Client: The target is the XisI protein from the Terrabacteria group: MDKLERYREYVQEFLVTQGSYKPSYGDVEVEQVFDTVRDHYQIVHVGWENKQRVYGCSIHIDIKDEKIWIQWNSTEIDIASELVSMGVPKQDIVIGFHSPFKRQFTDYAVG

My starting design is a nanobody, numbered sequentially along its chain: QWQLVESGGGLVQAGGSLRLSCTASGFTVSTRLMGWYRQTAGNEREWVAFILRSGSTRYADSVKGRFTISRDNAKNTVYLQMNSLKPEDTAVYYCAAVKITGGRVYLYWGQGTPVTVSS

A model of the two together, with the target as the first chain:
Amino acid sequence: MDKLERYREYVQEFLVTQGSYKPSYGDVEVEQVFDTVRDHYQIVHVGWENKQRVYGCSIHIDIKDEKIWIQWNSTEIDIASELVSMGVPKQDIVIGFHSPFKRQFTDYAVG
Amino acid sequence: QWQLVESGGGLVQAGGSLRLSCTASGFTVSTRLMGWYRQTAGNEREWVAFILRSGSTRYADSVKGRFTISRDNAKNTVYLQMNSLKPEDTAVYYCAAVKITGGRVYLYWGQGTPVTVSS
Repeated sequence: MDKLERYREYVQEFLVTQGSYKPSYGDVEVEQVFDTVRDHYQIVHVGWENKQRVYGCSIHIDIKDEKIWIQWNSTEIDIASELVSMGVPKQDIVIGFHSPFKRQFTDYAVG
Repeated sequence: QWQLVESGGGLVQAGGSLRLSCTASGFTVSTRLMGWYRQTAGNEREWVAFILRSGSTRYADSVKGRFTISRDNAKNTVYLQMNSLKPEDTAVYYCAAVKITGGRVYLYWGQGTPVTVSS
């Protein structure tokens, strides 16, 4: 299995754990939006809480340039640390929600 | 061929404990996301717990602090320790393995083990 296919497996496996969590939200669904053709992966919350419309992406991960880009994370989970634990080298992880300047002060890749 | 065999279900009084086991064959449990789901009559299967390849665990809010998922790689077995059981925990419990092939996510299931919690 080549590196890209391994990374697709790791990202999807991790996100399945994040998208299987439904029962704590009344009428809110947690949807796994996986585009394995263009390598865009999201967890989206959609529904109603009381009388308020709920819609938002909690996690967005891309795979591009043979690296895993964490583009958005509104959760308390350290996604990069989880990916490292699954076997992804730190140099193949980009904290995309940080500016390129801030990325220089992490152990992860700048781009 | 992937196979999962659950055991350890039964009848228990509220406040009691049970330990469920899931023995896998055809793959190694440490190489896959493994989990437990449960199902009551007339409802869809509900996620209970996951254990990731890394050993990290995740739990549904309804069981957090009462249930513990673990694995024994030498026995190729995943466990669900269920403590402080409540009547609403009554369900058929299924072990699950996640397989990703050709970019598609598949869930493999065991036969299920019934758990009844009496008040």

How does it sit?

Consultant: All structures and outcomes here are computed predictions, not measurements. The nanobody lies along a target helix, with Leu33 of its CDR1 loop against target Glu13, Val16 and Thr17. In CDR2, Phe50 and Leu52 meet target Thr17, and Arg53 forms salt bridges with target Glu9 and Glu13. Framework Trp47 covers target Ser20 and Tyr21, while CDR3 reaches target Gln12, Val16 and Phe34.

Client: Binder Ser54 rests against target Ser85. What does S54V do?

Consultant: The design is more likely to bind, by the model, and becomes the parent for further substitutions. Val54 meets target Met86, so a nonpolar side chain probably suits this spot.

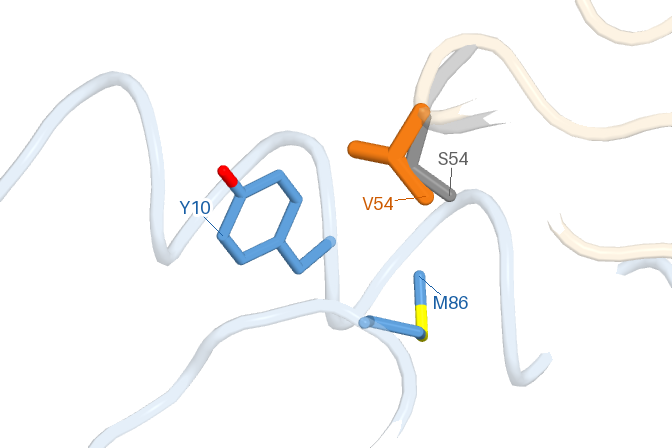
S54V near target Tyr10 and Met86, with the old side chain overlaid in gray, the new one orange and target residues blue. Dashes in these pictures mark polar contacts in a single prediction; the text follows the consensus of the predictions, so the two can differ.

Client: And I100W, where the CDR3 isoleucine contacts target Gln12?

Consultant: Binding becomes far less likely in the model, so Ile100 stays. No reliable placement emerges; the indole may be too bulky.

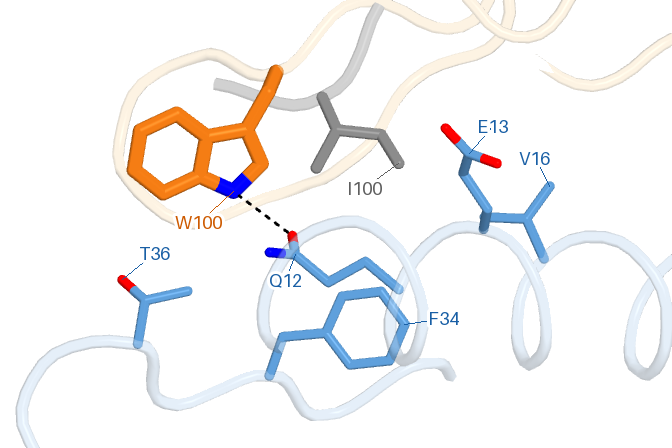
I100W beside target Gln12, Glu13, Val16 and Phe34.

Client: What about T28A, at a CDR1 threonine without lasting target contact?

Consultant: The predicted chance of binding is about the same, and the parent stays. Alanine makes no lasting contact either, which probably explains it.

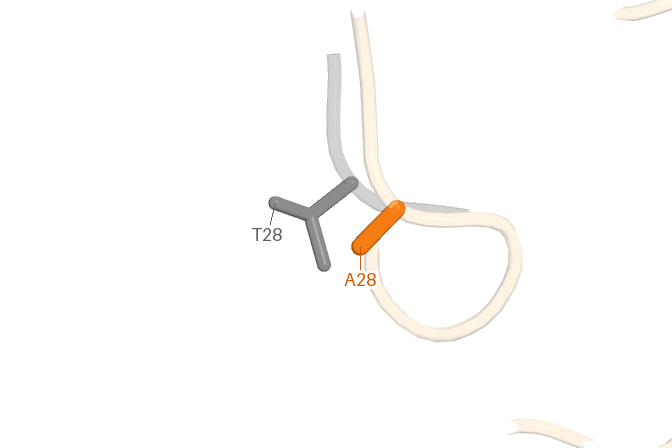
T28A, with no target residue near enough to show.

Client: Binder Ser56 grazes target Ser85. How does S56A fare?

Consultant: It is about as likely to bind, by the model, and is not kept. Ala56 has no stable contact, suggesting the hydroxyl adds little in this parent.

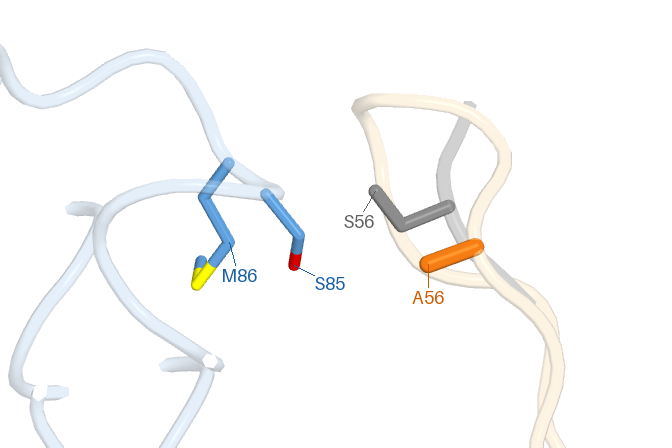
S56A near target Ser85 and Met86.

Client: Suppose T31S, R32L, L52Y and S56A come together. Binder Thr31 has no regular partner, Arg32 brushes target Glu13, Leu52 lies against target Glu13, Thr17 and Met86, and Ser56 grazes target Ser85.

Consultant: By the model, this design is far more likely to bind, and it becomes the parent. Tyr52 still meets target Glu13 and Met86 and adds a hydrogen bond to target Thr17. Binder Ser31 and Leu32 make no lasting contact, Ala56 skims target Ser85, and Val54 leaves target Met86. Tyrosine's combination of ring and hydroxyl is a plausible cause, but its effect is not isolated.

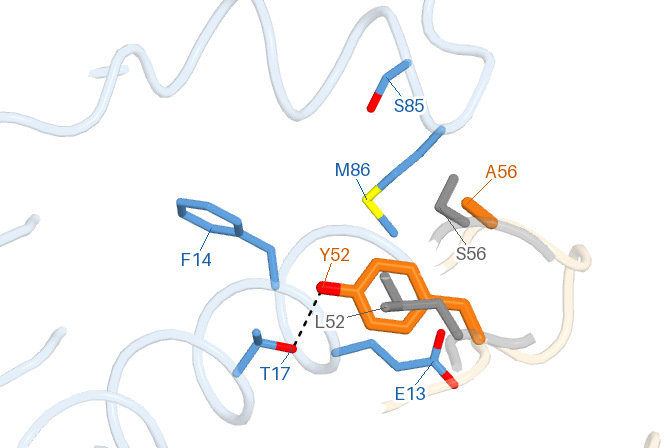
L52Y and S56A with target Glu13, Thr17, Ser85 and Met86.

Client: What of Y52S, V54S, A56S and G103S? Binder Tyr52 and Ala56 sit as you describe, Val54 now contacts target Tyr10, and Gly103 skims target Gln12, Phe34 and Thr36.

Consultant: The model makes binding far less likely, and the parent stands. The design has no dependable pose. Losing the ring and the valine may remove important packing, though the blame cannot be divided.

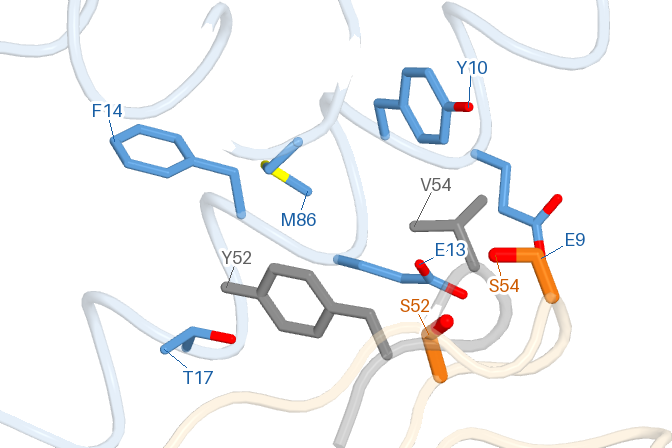
Y52S and V54S near target Tyr10, Glu13, Thr17 and Met86.

Client: Consider L33A, F50I, R58D and I100T. Binder Leu33, Phe50 and Ile100 all touch target Val16, among other residues, while Arg58 forms a salt bridge with target Glu82 and a hydrogen bond to target Ser85.

Consultant: That design is far less likely to bind, by the model, and is dropped. Its placement is uncertain. Aspartate could repel target Glu82, and the smaller side chains could loosen the nonpolar packing.

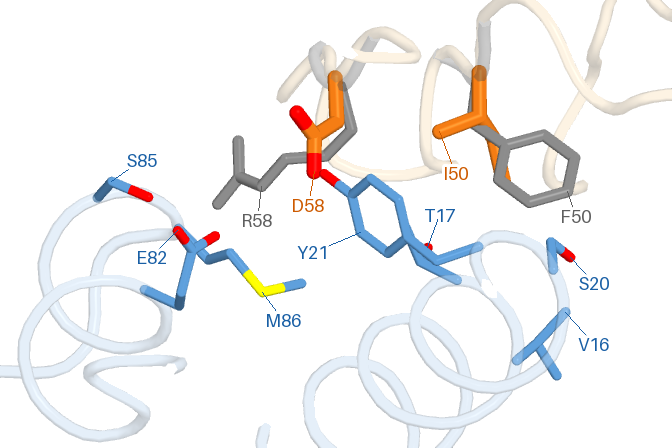
R58D and F50I overlaid on the parent's pose, near target Val16, Thr17, Glu82 and Ser85.

Client: How about T28A, K99L, V105P and L107W? Of these binder residues, only Val105 consistently meets the target, at Val16 and Phe34.

Consultant: The modelled likelihood of binding hardly moves, so the parent remains. Pro105 keeps target Val16 but loses Phe34, Trp107 reaches target Val16 and Tyr21, and Ala28 and Leu99 find no partner. Binder Trp47 loses its contacts with the helix, so gains and losses may cancel.

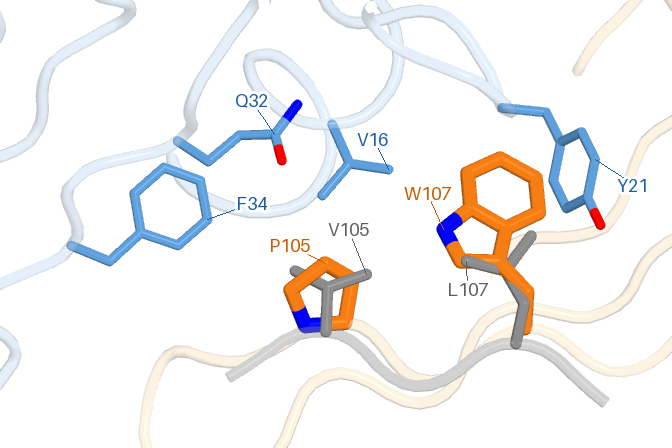
V105P and L107W with target Val16, Tyr21 and Phe34.

Client: Binder Leu33 sits against target Glu13 and Val16. What happens with L33M?

Consultant: Binding is predicted to be about equally likely, and leucine stays. Methionine touches the same residues, apparently filling the same nonpolar role.

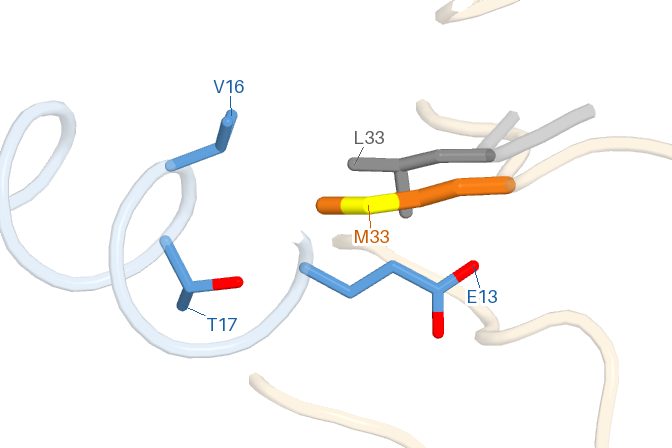
L33M beside target Glu13, Val16 and Thr17.

Client: And V54G, at the valine touching target Tyr10?

Consultant: By the model it is far less likely to bind, so valine is retained. Gly54 holds no contact, and binder Tyr59 loses a backbone hydrogen bond to target Tyr21. Glycine removes nonpolar surface and may also loosen CDR2.

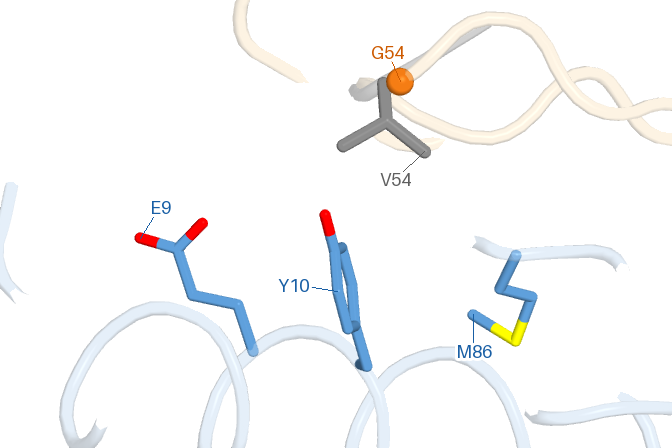
V54G near target Glu9, Tyr10 and Met86.

Client: Take L33F, R53H, I100L and G103F. Binder Leu33 and Ile100 meet target Glu13 and Val16, Arg53 pairs with target Glu9 and Glu13, and Gly103 skims target Phe34 and its surroundings.

Consultant: The predicted chance of binding falls sharply, and none is kept. With no trustworthy pose, the cause is open: histidine probably weakens the salt bridges, and either phenylalanine could crowd the interface.

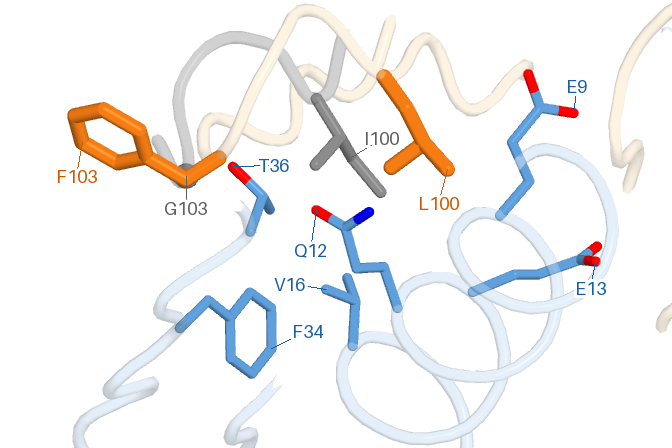
I100L and G103F with target Gln12, Val16, Phe34 and Thr36.

Client: What does G103W do alone, where the binder's glycine lightly touches target Gln12, Phe34 and Thr36?

Consultant: It leaves the design far less likely to bind in the model, so glycine stays. No clear pose results. There may be no room for a large ring, or CDR3 may need glycine's backbone flexibility.

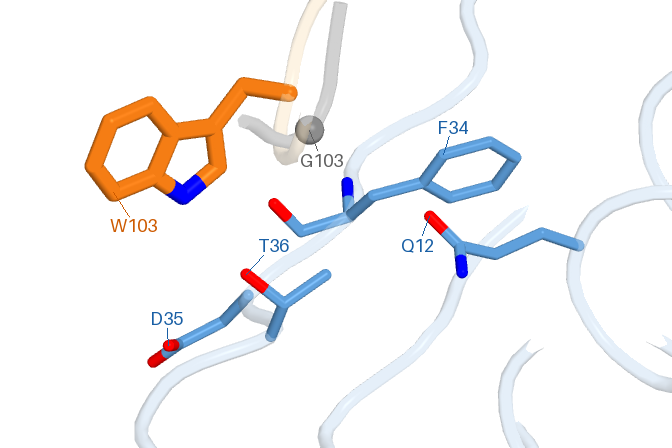
G103W overlaid on the parent's pose, beside target Gln12, Phe34, Asp35 and Thr36.

Client: And Y52S, A56S, G102N and V105A? Binder Tyr52 hydrogen-bonds to target Thr17, Ala56 brushes target Ser85, Gly102 has no regular partner, and Val105 covers target Val16 and Phe34.

Consultant: Far less likely to bind, the model indicates, and the parent is unchanged. The new contacts are unresolved. Both designs containing Y52S fare badly, which casts suspicion on it without isolating it.

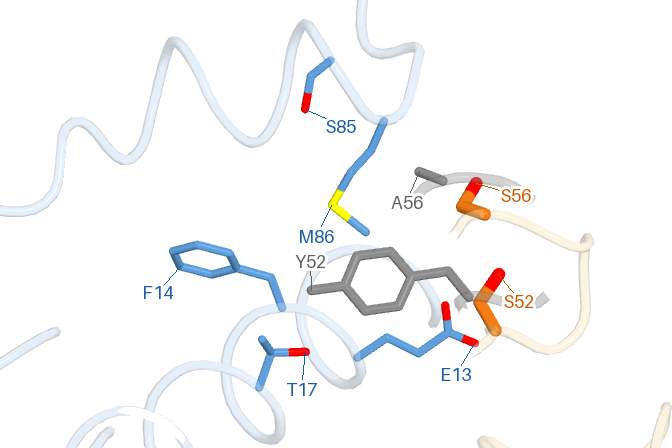
Y52S and A56S near target Glu13, Thr17, Ser85 and Met86.

Client: What about L33R, R53N, Y59S and I100S? Binder Leu33 and Ile100 flank target Val16, Arg53 pairs with target Glu9 and Glu13, and Tyr59 makes a backbone hydrogen bond to target Tyr21.

Consultant: Modelled binding is far less likely, and the design is set aside. It finds no convincing placement. Polar replacements around target Val16 and the loss of the arginine's salt bridges could each contribute.

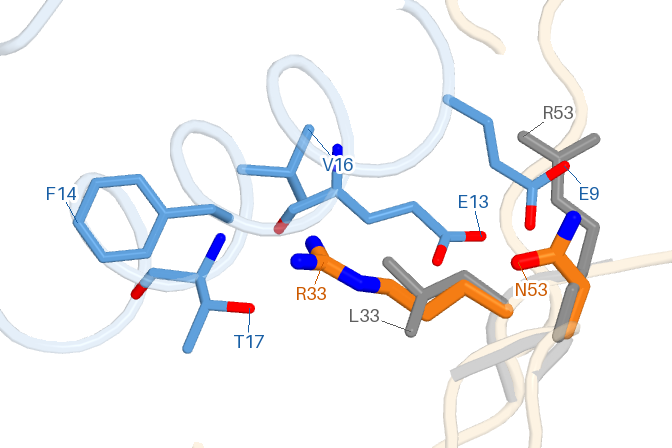
L33R and R53N overlaid on the parent's pose, near target Glu9, Glu13, Val16 and Thr17.

Client: Binder Tyr52 contacts target Glu13, Thr17 and Met86. How does Y52H do?

Consultant: This substitution alone makes binding far less likely, by the model, so tyrosine stays. The pose is unreliable, but a smaller, more polar ring presumably cannot match tyrosine's reach and packing.

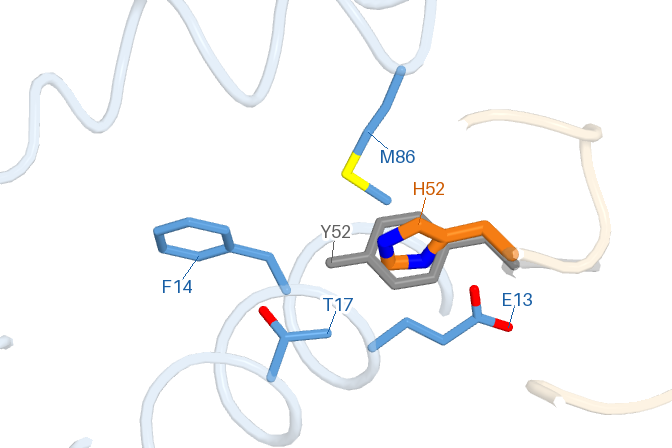
Y52H with target Glu13, Phe14, Thr17 and Met86.

Client: And F50S, where the binder's ring lies on target Val16 and Thr17?

Consultant: The design is less likely to bind, by the model, and is not kept. Ser50 only grazes target Thr17, and binder Tyr52 loses its hydrogen bond there, although binder Tyr37 gains one to target Ser20. The phenyl ring probably both covers the helix and helps position its neighbors.

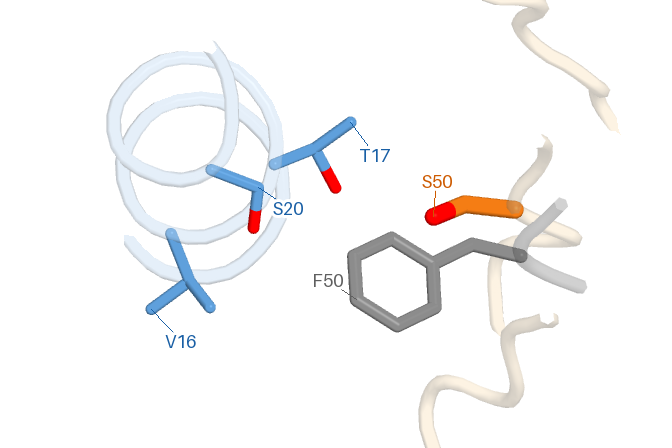
F50S beside target Val16, Thr17 and Ser20.

Client: Binder Leu107, in CDR3, has no lasting target contact. What does L107F do?

Consultant: The model finds it more likely to bind, and it becomes the parent. Phe107 only brushes target Val16. Elsewhere, binder Tyr37 and Asp61 gain hydrogen bonds to target Ser20 and Tyr21 respectively, Tyr52 settles against target Thr17, and binder Tyr59 loses its backbone hydrogen bond. The ring's own contact explains little, so the benefit may come from a shift in seating.

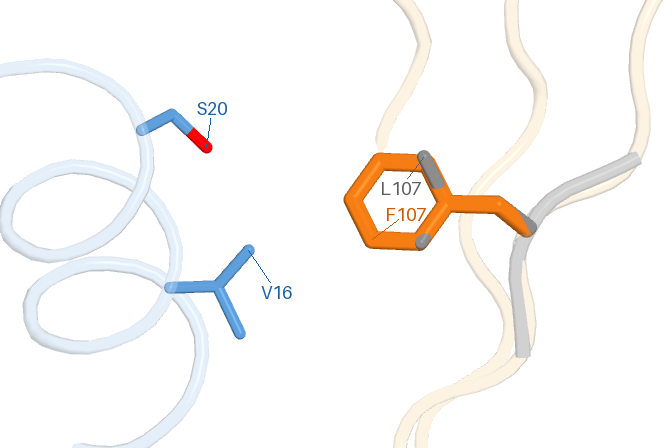
L107F near target Val16 and Ser20.

Client: Which design is best overall?

Consultant: The one carrying T31S, R32L, L52Y, S54V, S56A and L107F, which has a confidently predicted interface and is far more likely to bind than the start, by the model: QWQLVESGGGLVQAGGSLRLSCTASGFTVSSLLMGWYRQTAGNEREWVAFIYRVGATRYADSVKGRFTISRDNAKNTVYLQMNSLKPEDTAVYYCAAVKITGGRVYFYWGQGTPVTVSS

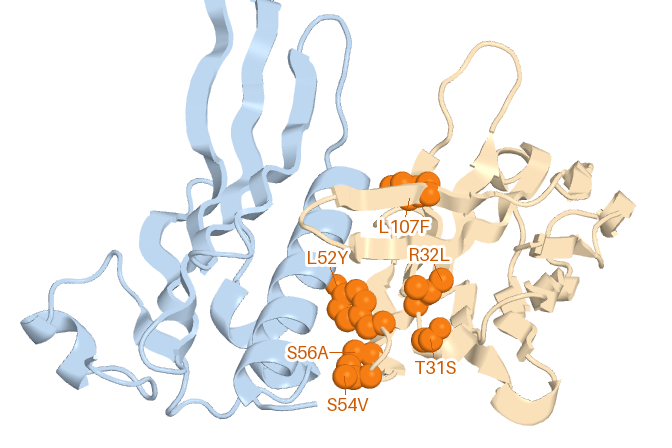
The final complex, with the target pale blue, the binder pale orange and side chains that differ from the start as orange spheres.

Client: What does this target want from a binder?

Consultant: The predictions favor nonpolar cover around target Val16, Thr17 and Phe34, supplied by binder Phe50, Ile100, Val105 and leucine or methionine at 33, with phenylalanine at 107 alongside. In CDR2 they favor tyrosine at 52, hydrogen-bonded to target Thr17, and valine at 54, against target Tyr10.

Binder Arg53 complements target Glu9 and Glu13, and binder Arg58 complements target Glu82, though neither arginine is changed alone. Framework Tyr37, Trp47 and Asp61 hold the region of target Ser20 and Tyr21.

The predictions argue against tryptophan at binder positions 100 and 103, and against shrinking the side chains at 50, 52 and 54.